Interviewer: The target is an Rrf2 family transcriptional regulator from a Roizmanbacteria bacterium: MFTINNKSDYALLLVSHISSKKEFIPLSRLVVETKLPKRFIARIAADLARNGILESKEGKDGGYRLMKSLSKISLFDFLRVFEKDLRLVKCQISGYQCDFNRLCTHKNQLRQKIAGIFVNQLTNWTLQDLIKN

The starting design is a 71-residue minibinder: GEEEEEEAEERNRRLLRILRRLRRAARRAGDREVLRGFRELGRLLLRMFRRINPDMPEEAVEEMEEVINDQ

Co-folded model of the target and the binder:
């Protein structure tokens, strides 16, 4: 059962599958090999390509492959593609919310410092650390 | 093989270590929204790890869930 709430899970699976190969993999082959619905994979692959994780190639020899090695893709950069509303990073995505309160309270400053610790931990991890290959 | 199993166990231990660090930071903040954010992040990370490592031992999953739920 596939829902849009599971994009990060299946995006990681897709990247893992693609990373085991060197050539461009056409969408039709990804569908067969992963057994995921075509529209679902197409959306995830397009999002990953738009964000510089995959590269796409048009034409009969085209498809998707890694844009850069797994060791150069931080977990934070990966999660940002699919989890933009994750509560910890919302303030950093929407800088204006912090900026409109010039009397920023001590509580907001502490929340931003802790969010920074979370982001730092996620940035220190790479997809290579997660994916067997 | 044994090498693959050792690497999987190391990834599991590393995830647990990160969850504990994040929990410690969230506890230090003493803020309900930060703790809620930690739980959301922890659940996401565990779900992702289980998806790509379906053979995670139940003991490891239970330990991670305990940390995430802040128990």
């Amino acid at each position: 059962m596939f829902t849009i709430n599971n994009k990060s899970d299946y995006a990681l699976l897709l990247v893992s599958h693609i990373s085991s190969k060197k050539e461009f993999i056409p969408l039709s082959r990804l569908v067969v090999e992963t057994k995921l619905p075509k529209r679902f994979i197409a959306r995830i692959a397009a999002d990953l390509a738009r964000n510089g994780i995959l590269e796409s190639k048009e034409g009969k020899d085209g498809g998707y492959r890694l844009m850069k090695s797994l060791s150069k893709i931080s977990l934070f950069d990966f999660l940002r593609v699919f989890e933009k509303d994750l509560r910890l990073v919302k303030c950093q995505i929407s800088g204006y919310q912090c900026d409109f309160n010039r009397l920023c309270t001590h509580k907001n400053q502490l929340r931003q410092k802790i969010a920074g610790i979370f982001v730092n931990q996620l940035t220190n991890w790479t997809l290579q650390d997660l994916i067997k290959n | 093989g044994e090498e693959e199993e050792e690497e999987a166990e190391e990834r599991n231990r590393r995830l647990l270590r990160i969850l504990r660090r994040l929990r410690r930071a969230a506890r230090r903040a003493g803020d309900r929204e930060v703790l809620r954010g930690f739980r959301e992040l922890g659940r996401l990370l565990l779900r992702m790890f289980r998806r790509i490592n379906p053979d995670m031992p139940e003991e490891a999953v239970e330990e991670m869930e305990e940390v995430i739920n802040d128990q």

Where do they meet?

Designer: Two binder helices cover a largely hydrophobic site. Helix 1 lies along the target's Ile114, Phe118, Trp125 and Leu130, while helix 2 also reaches its Asp9, Leu12, Phe78 and Leu79. The structures and all effects on binding are computed predictions, presumably reasonable guesses but not measurements. Each design is compared with its parent, the best design so far.

Interviewer: What does L44F do in helix 2?

Designer: The modelled interaction gets much weaker. Leu44 rests against the target's Leu79 and Glu83. Phenylalanine keeps Leu79 but trades Glu83 for Ile4, Ser8 and Asp9, and binder Glu33 loses its salt bridge to target Arg87. The ring may be too bulky to let the helix settle as before.

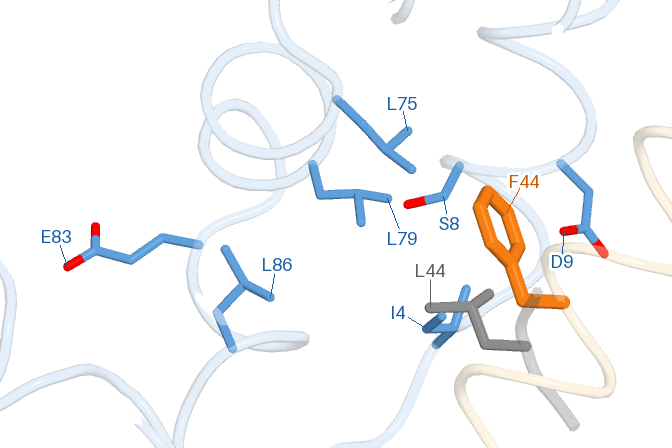
L44F near target Ser8, Asp9, Leu79 and Glu83, with the old side chain gray, the new one orange and target residues blue. Throughout, dashed lines are the polar contacts of just the one model drawn; some don't hold up in repeat predictions, and the text doesn't count them.

Interviewer: And L45V, next door?

Designer: It is computed to be unfavorable. Leu45 touches target Leu122, whereas valine finds no steady partner. It is probably too short, and its beta branch also suits a helix less well.

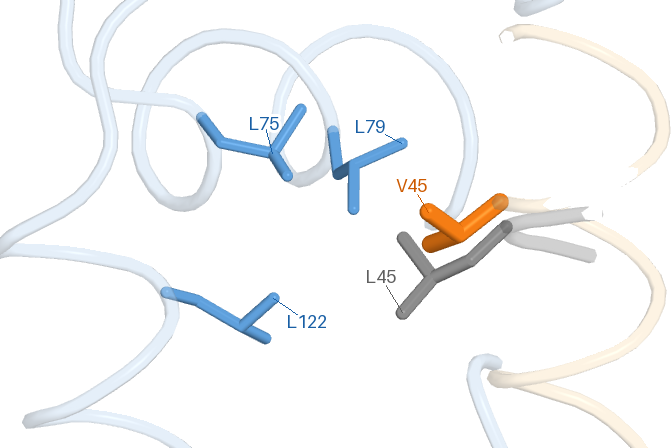
L45V with target Leu75, Leu79 and Leu122.

Interviewer: What about G37F, also in helix 2?

Designer: The modelled interaction gets stronger, and this design becomes the parent. Glycine only grazes the target's Arg87 and Leu88, while phenylalanine settles against its Leu86, Ile114 and Phe118. The ring appears to fill a hydrophobic space that glycine leaves empty, and replacing glycine may also steady the helix.

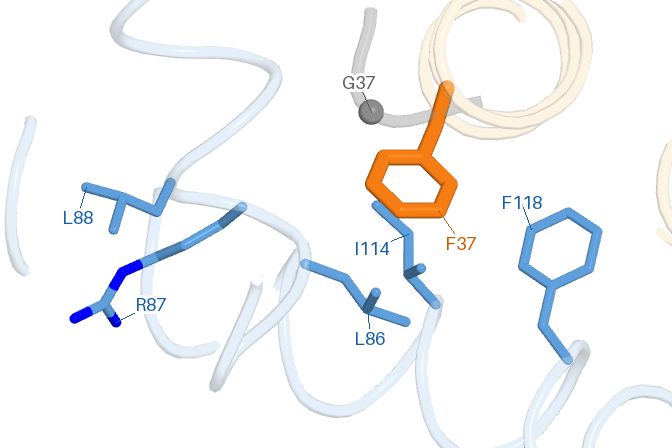
G37F among target Leu86, Ile114 and Phe118.

Interviewer: How do L22A and R51I fare together?

Designer: They are computed to be strongly unfavorable, and the binder shifts. In helix 1, Leu22 touches target Phe118, Gln121 and Leu122, but alanine retains only Phe118. In helix 2, Ile51 still meets target Asp9 and Leu13, yet cannot make arginine's salt bridge to Asp9 or hydrogen bond to Tyr10. Either loss could be responsible.

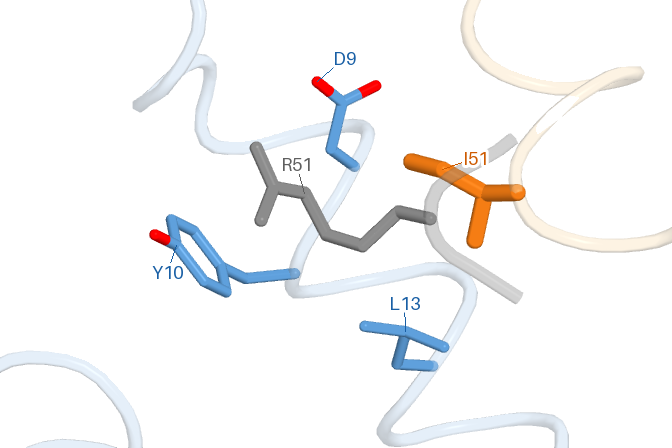
R51I beside target Asp9, Tyr10 and Leu13.

Interviewer: What happens with R14E and L41Y?

Designer: The modelled interaction gets far weaker, again with a shifted binder. Arg14 in helix 1 hydrogen-bonds to the backbone of target Asp129; glutamate holds no contact and may be repelled by that acidic residue. In helix 2, Tyr41 exchanges leucine's contact with target Leu122 for Phe2, Leu86 and Phe118. The effects of charge and bulk can't be separated here.

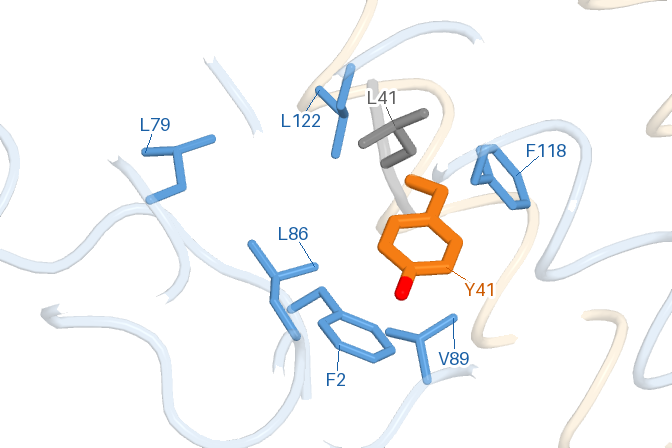
L41Y with target Phe2, Leu86, Phe118 and Leu122.

Interviewer: And E40M with R51A, both in helix 2?

Designer: That pair is computed to be very unfavorable. Met40 reaches target Asp85, where glutamate has no steady partner, but Ala51 only brushes target Asp9 and Leu13, and the binder moves. Losing arginine's polar bonds is a plausible cause, shared with R51I, though neither edit appears alone.

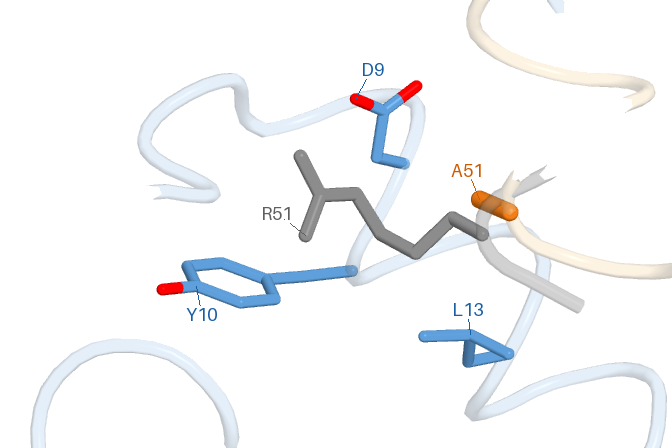
R51A beside target Asp9, Tyr10 and Leu13.

Interviewer: What comes of F37L plus M48E?

Designer: The modelled interaction gets much weaker, and the binder can't be placed reliably, so there are no new contacts to read. In the parent, Phe37 covers its hydrophobic patch, and Met48, further along helix 2, nestles among target Ser8, Asp9, Leu12, Phe78 and Leu79. Burying glutamate there, beside an aspartate, would likely be costly, and losing the ring may add to that.

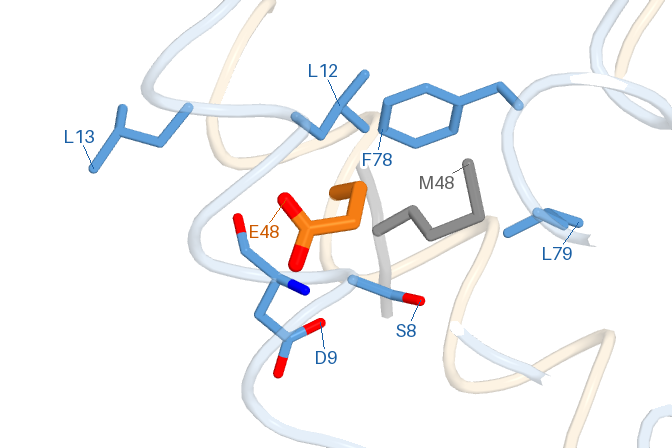
M48E with target Asp9, Leu12, Phe78 and Leu79.

Interviewer: How about L22Y with L45N?

Designer: These edits are computed to be highly unfavorable, and the binder sits in a different arrangement. Tyr22 meets target Leu110, Lys113, Ile114 and Ile117, away from leucine's place by Phe118. Position 45 leaves target Leu75 for Phe118, Gln121 and Leu122, with asparagine hydrogen-bonding to the Phe118 backbone. The original fit may not accommodate a larger or more polar residue at these positions.

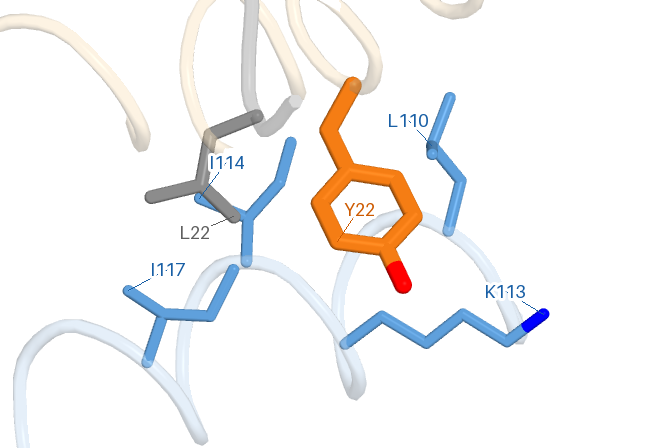
L22Y, with the old binder laid onto the new pose, near target Leu110, Lys113, Ile114 and Ile117.

Interviewer: What do A29M and V34A do?

Designer: Together they make the modelled interaction stronger, and both join G37F in the parent. They flank the loop between the helices. Met29 keeps alanine's contact with target Ile117 and adds Ile114. Ala34 touches target Ile114 in place of valine's Lys113, Ile117 and Phe118. Binder Leu41 and Leu44 also gain target Phe2. Growing one side chain while trimming the other may seat the helices better, but neither edit can be credited alone.

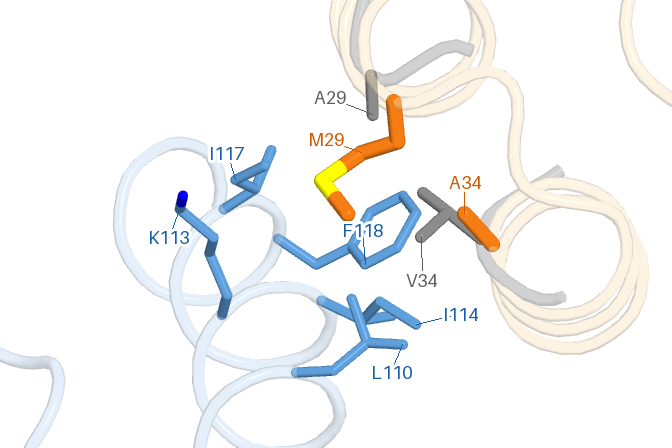
V34A and A29M near target Lys113, Ile114, Ile117 and Phe118.

Interviewer: And L22M by itself?

Designer: The modelled interaction gets weaker. Methionine touches target Phe118 and Gln121 just as leucine does, so the local contacts don't explain it. Elsewhere there are both gains and losses, including the loss of binder Arg14's hydrogen bond to target Asp129.

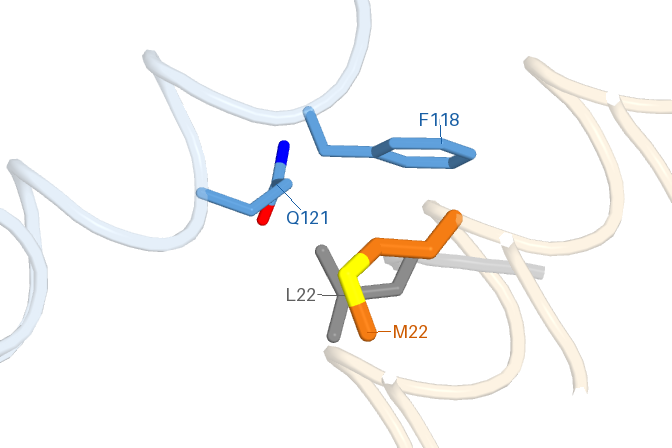
L22M against target Phe118 and Gln121.

Interviewer: What about F37S with M48N?

Designer: The combination is computed to be severely unfavorable, leaving no trustworthy placement. In this parent, Phe37 lies against target Met1, Phe2 and Phe118, and Met48 still occupies its pocket. Two small polar side chains presumably cover those hydrophobic surfaces poorly.

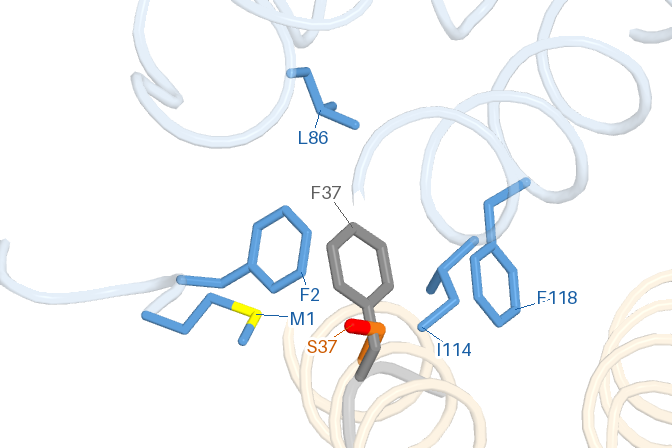
F37S, laid onto the parent's pose, with target Met1, Phe2 and Phe118.

Interviewer: How does R47A in helix 2 turn out?

Designer: The modelled interaction is about unchanged, and the parent stays. Arg47 forms a salt bridge with target Asp9, while alanine hardly reaches the target at all. That bridge seems dispensable, perhaps because binder Arg51 also pairs with Asp9.

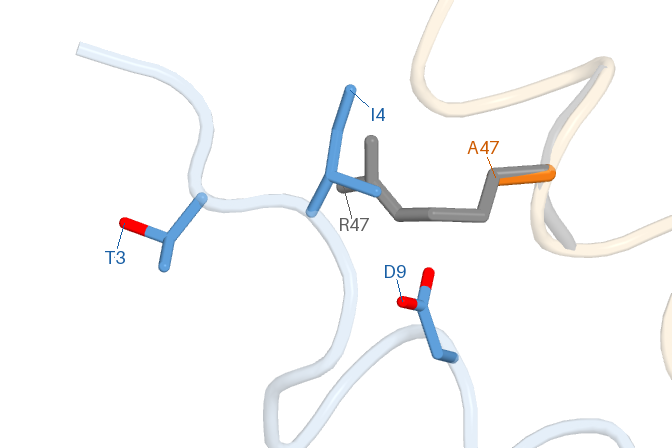
R47A near target Thr3, Ile4 and Asp9.

Interviewer: And F37Y?

Designer: It is computed to be roughly neutral, so Phe37 is kept. Tyrosine retains target Phe118, trades Met1 and Phe2 for Leu86, Arg111, Ile114 and Ala115, and hydrogen-bonds to the Leu86 backbone. Meanwhile, binder Leu41 and Leu44 lose target Phe2. The gains and losses may simply cancel.

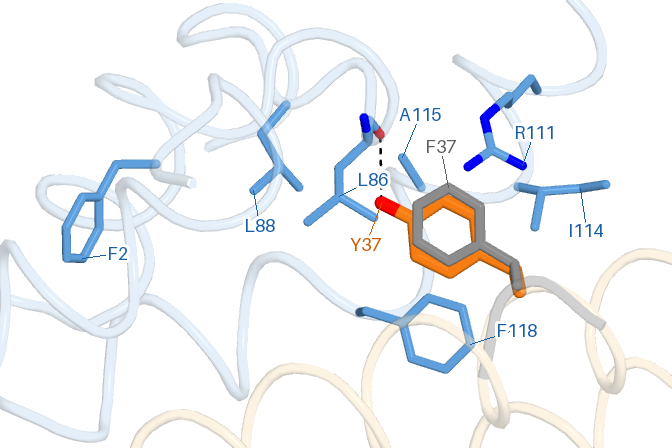
F37Y among target Leu86, Arg111, Ile114, Ala115 and Phe118.

Interviewer: What follows from R14Y and R47L?

Designer: The modelled interaction gets weaker. Tyr14 stays against target Trp125 but loses arginine's salt bridge and backbone hydrogen bond to Asp129. Leu47 touches target Asp9 without a salt bridge. Since R47A is tolerated, position 14 is the likelier cause, although leucine at 47 could carry its own cost.

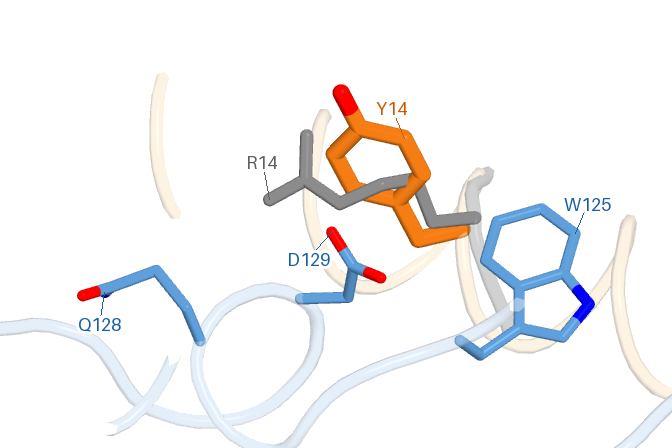
R14Y beside target Trp125, Gln128 and Asp129.

Interviewer: What about R11Y and L22R, both in helix 1?

Designer: They are computed to be very unfavorable, and the binder's position becomes uncertain. In the parent, Arg11 lies along target Leu130 and Lys132, and Leu22 against target Phe118 and Gln121. A charge at that largely hydrophobic second spot could be disruptive, but the tyrosine's share is unknown.

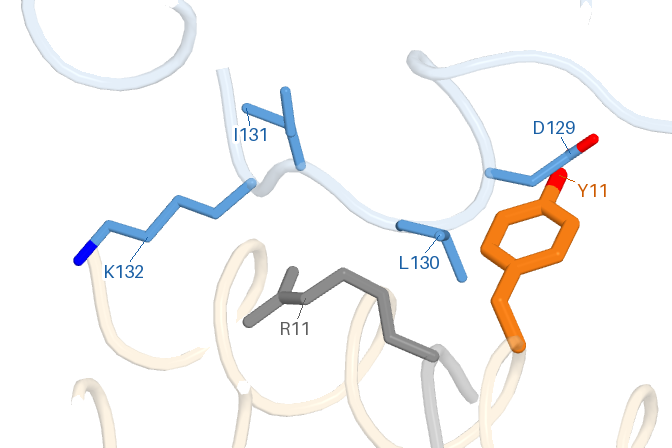
R11Y, laid onto the parent's pose, near target Leu130 and Lys132.

Interviewer: And F37L with L44V?

Designer: The modelled interaction gets weaker. Leu37 keeps target Phe118 but swaps Met1 and Phe2 for Arg111 and Ile114. Val44 keeps target Glu83 and loses Phe2, so the smaller pair may cover the target's N-terminus less well. The milder outcome than F37L with M48E suggests that glutamate does much of the harm there, though the parents differ.

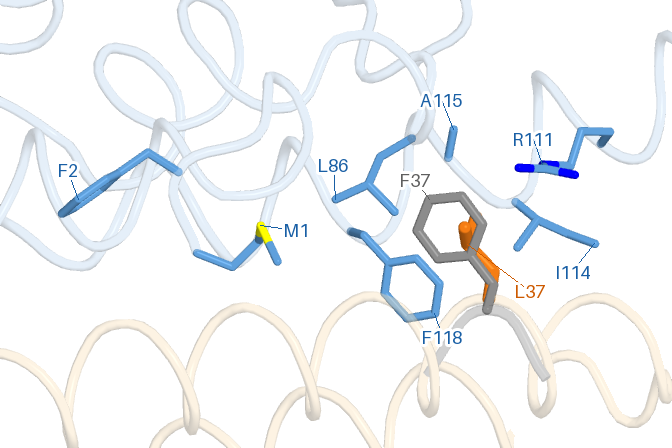
F37L with target Met1, Phe2, Arg111, Ile114 and Phe118.

Interviewer: Which design is best overall?

Designer: The one carrying G37F, A29M and V34A, whose modelled interaction is far stronger than the starting design's: GEEEEEEAEERNRRLLRILRRLRRAARRMGDREALRFFRELGRLLLRMFRRINPDMPEEAVEEMEEVINDQ

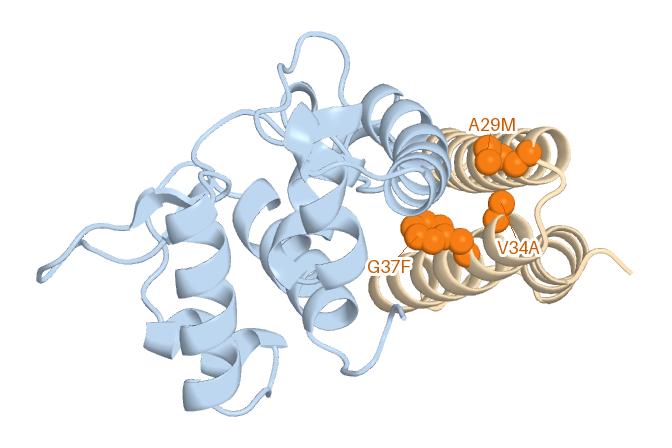
The final complex, with the target pale blue, the binder pale orange and the side chains from A29M, V34A and G37F as orange spheres.

Interviewer: So what does this target want from a binder?

Designer: The predictions favor a hydrophobic center around target Phe118. The clearest gain is an aromatic ring at binder position 37, where phenylalanine and tyrosine do about equally well. Leucine is preferred to methionine at 22, phenylalanine at 44 and valine at 45. Met29 and Ala34 help as a pair, and Met48 appears to suit the pocket formed by target Leu12, Phe78 and Leu79.

At the edges, they favor binder Arg14 facing target Asp129 and binder Arg51 facing target Asp9 and Tyr10, though that evidence comes from paired edits. Binder Arg47 can give way to alanine. The predictions argue against removing the other two arginines, shrinking or enlarging the central leucines, and putting charged or small polar side chains into the hydrophobic center.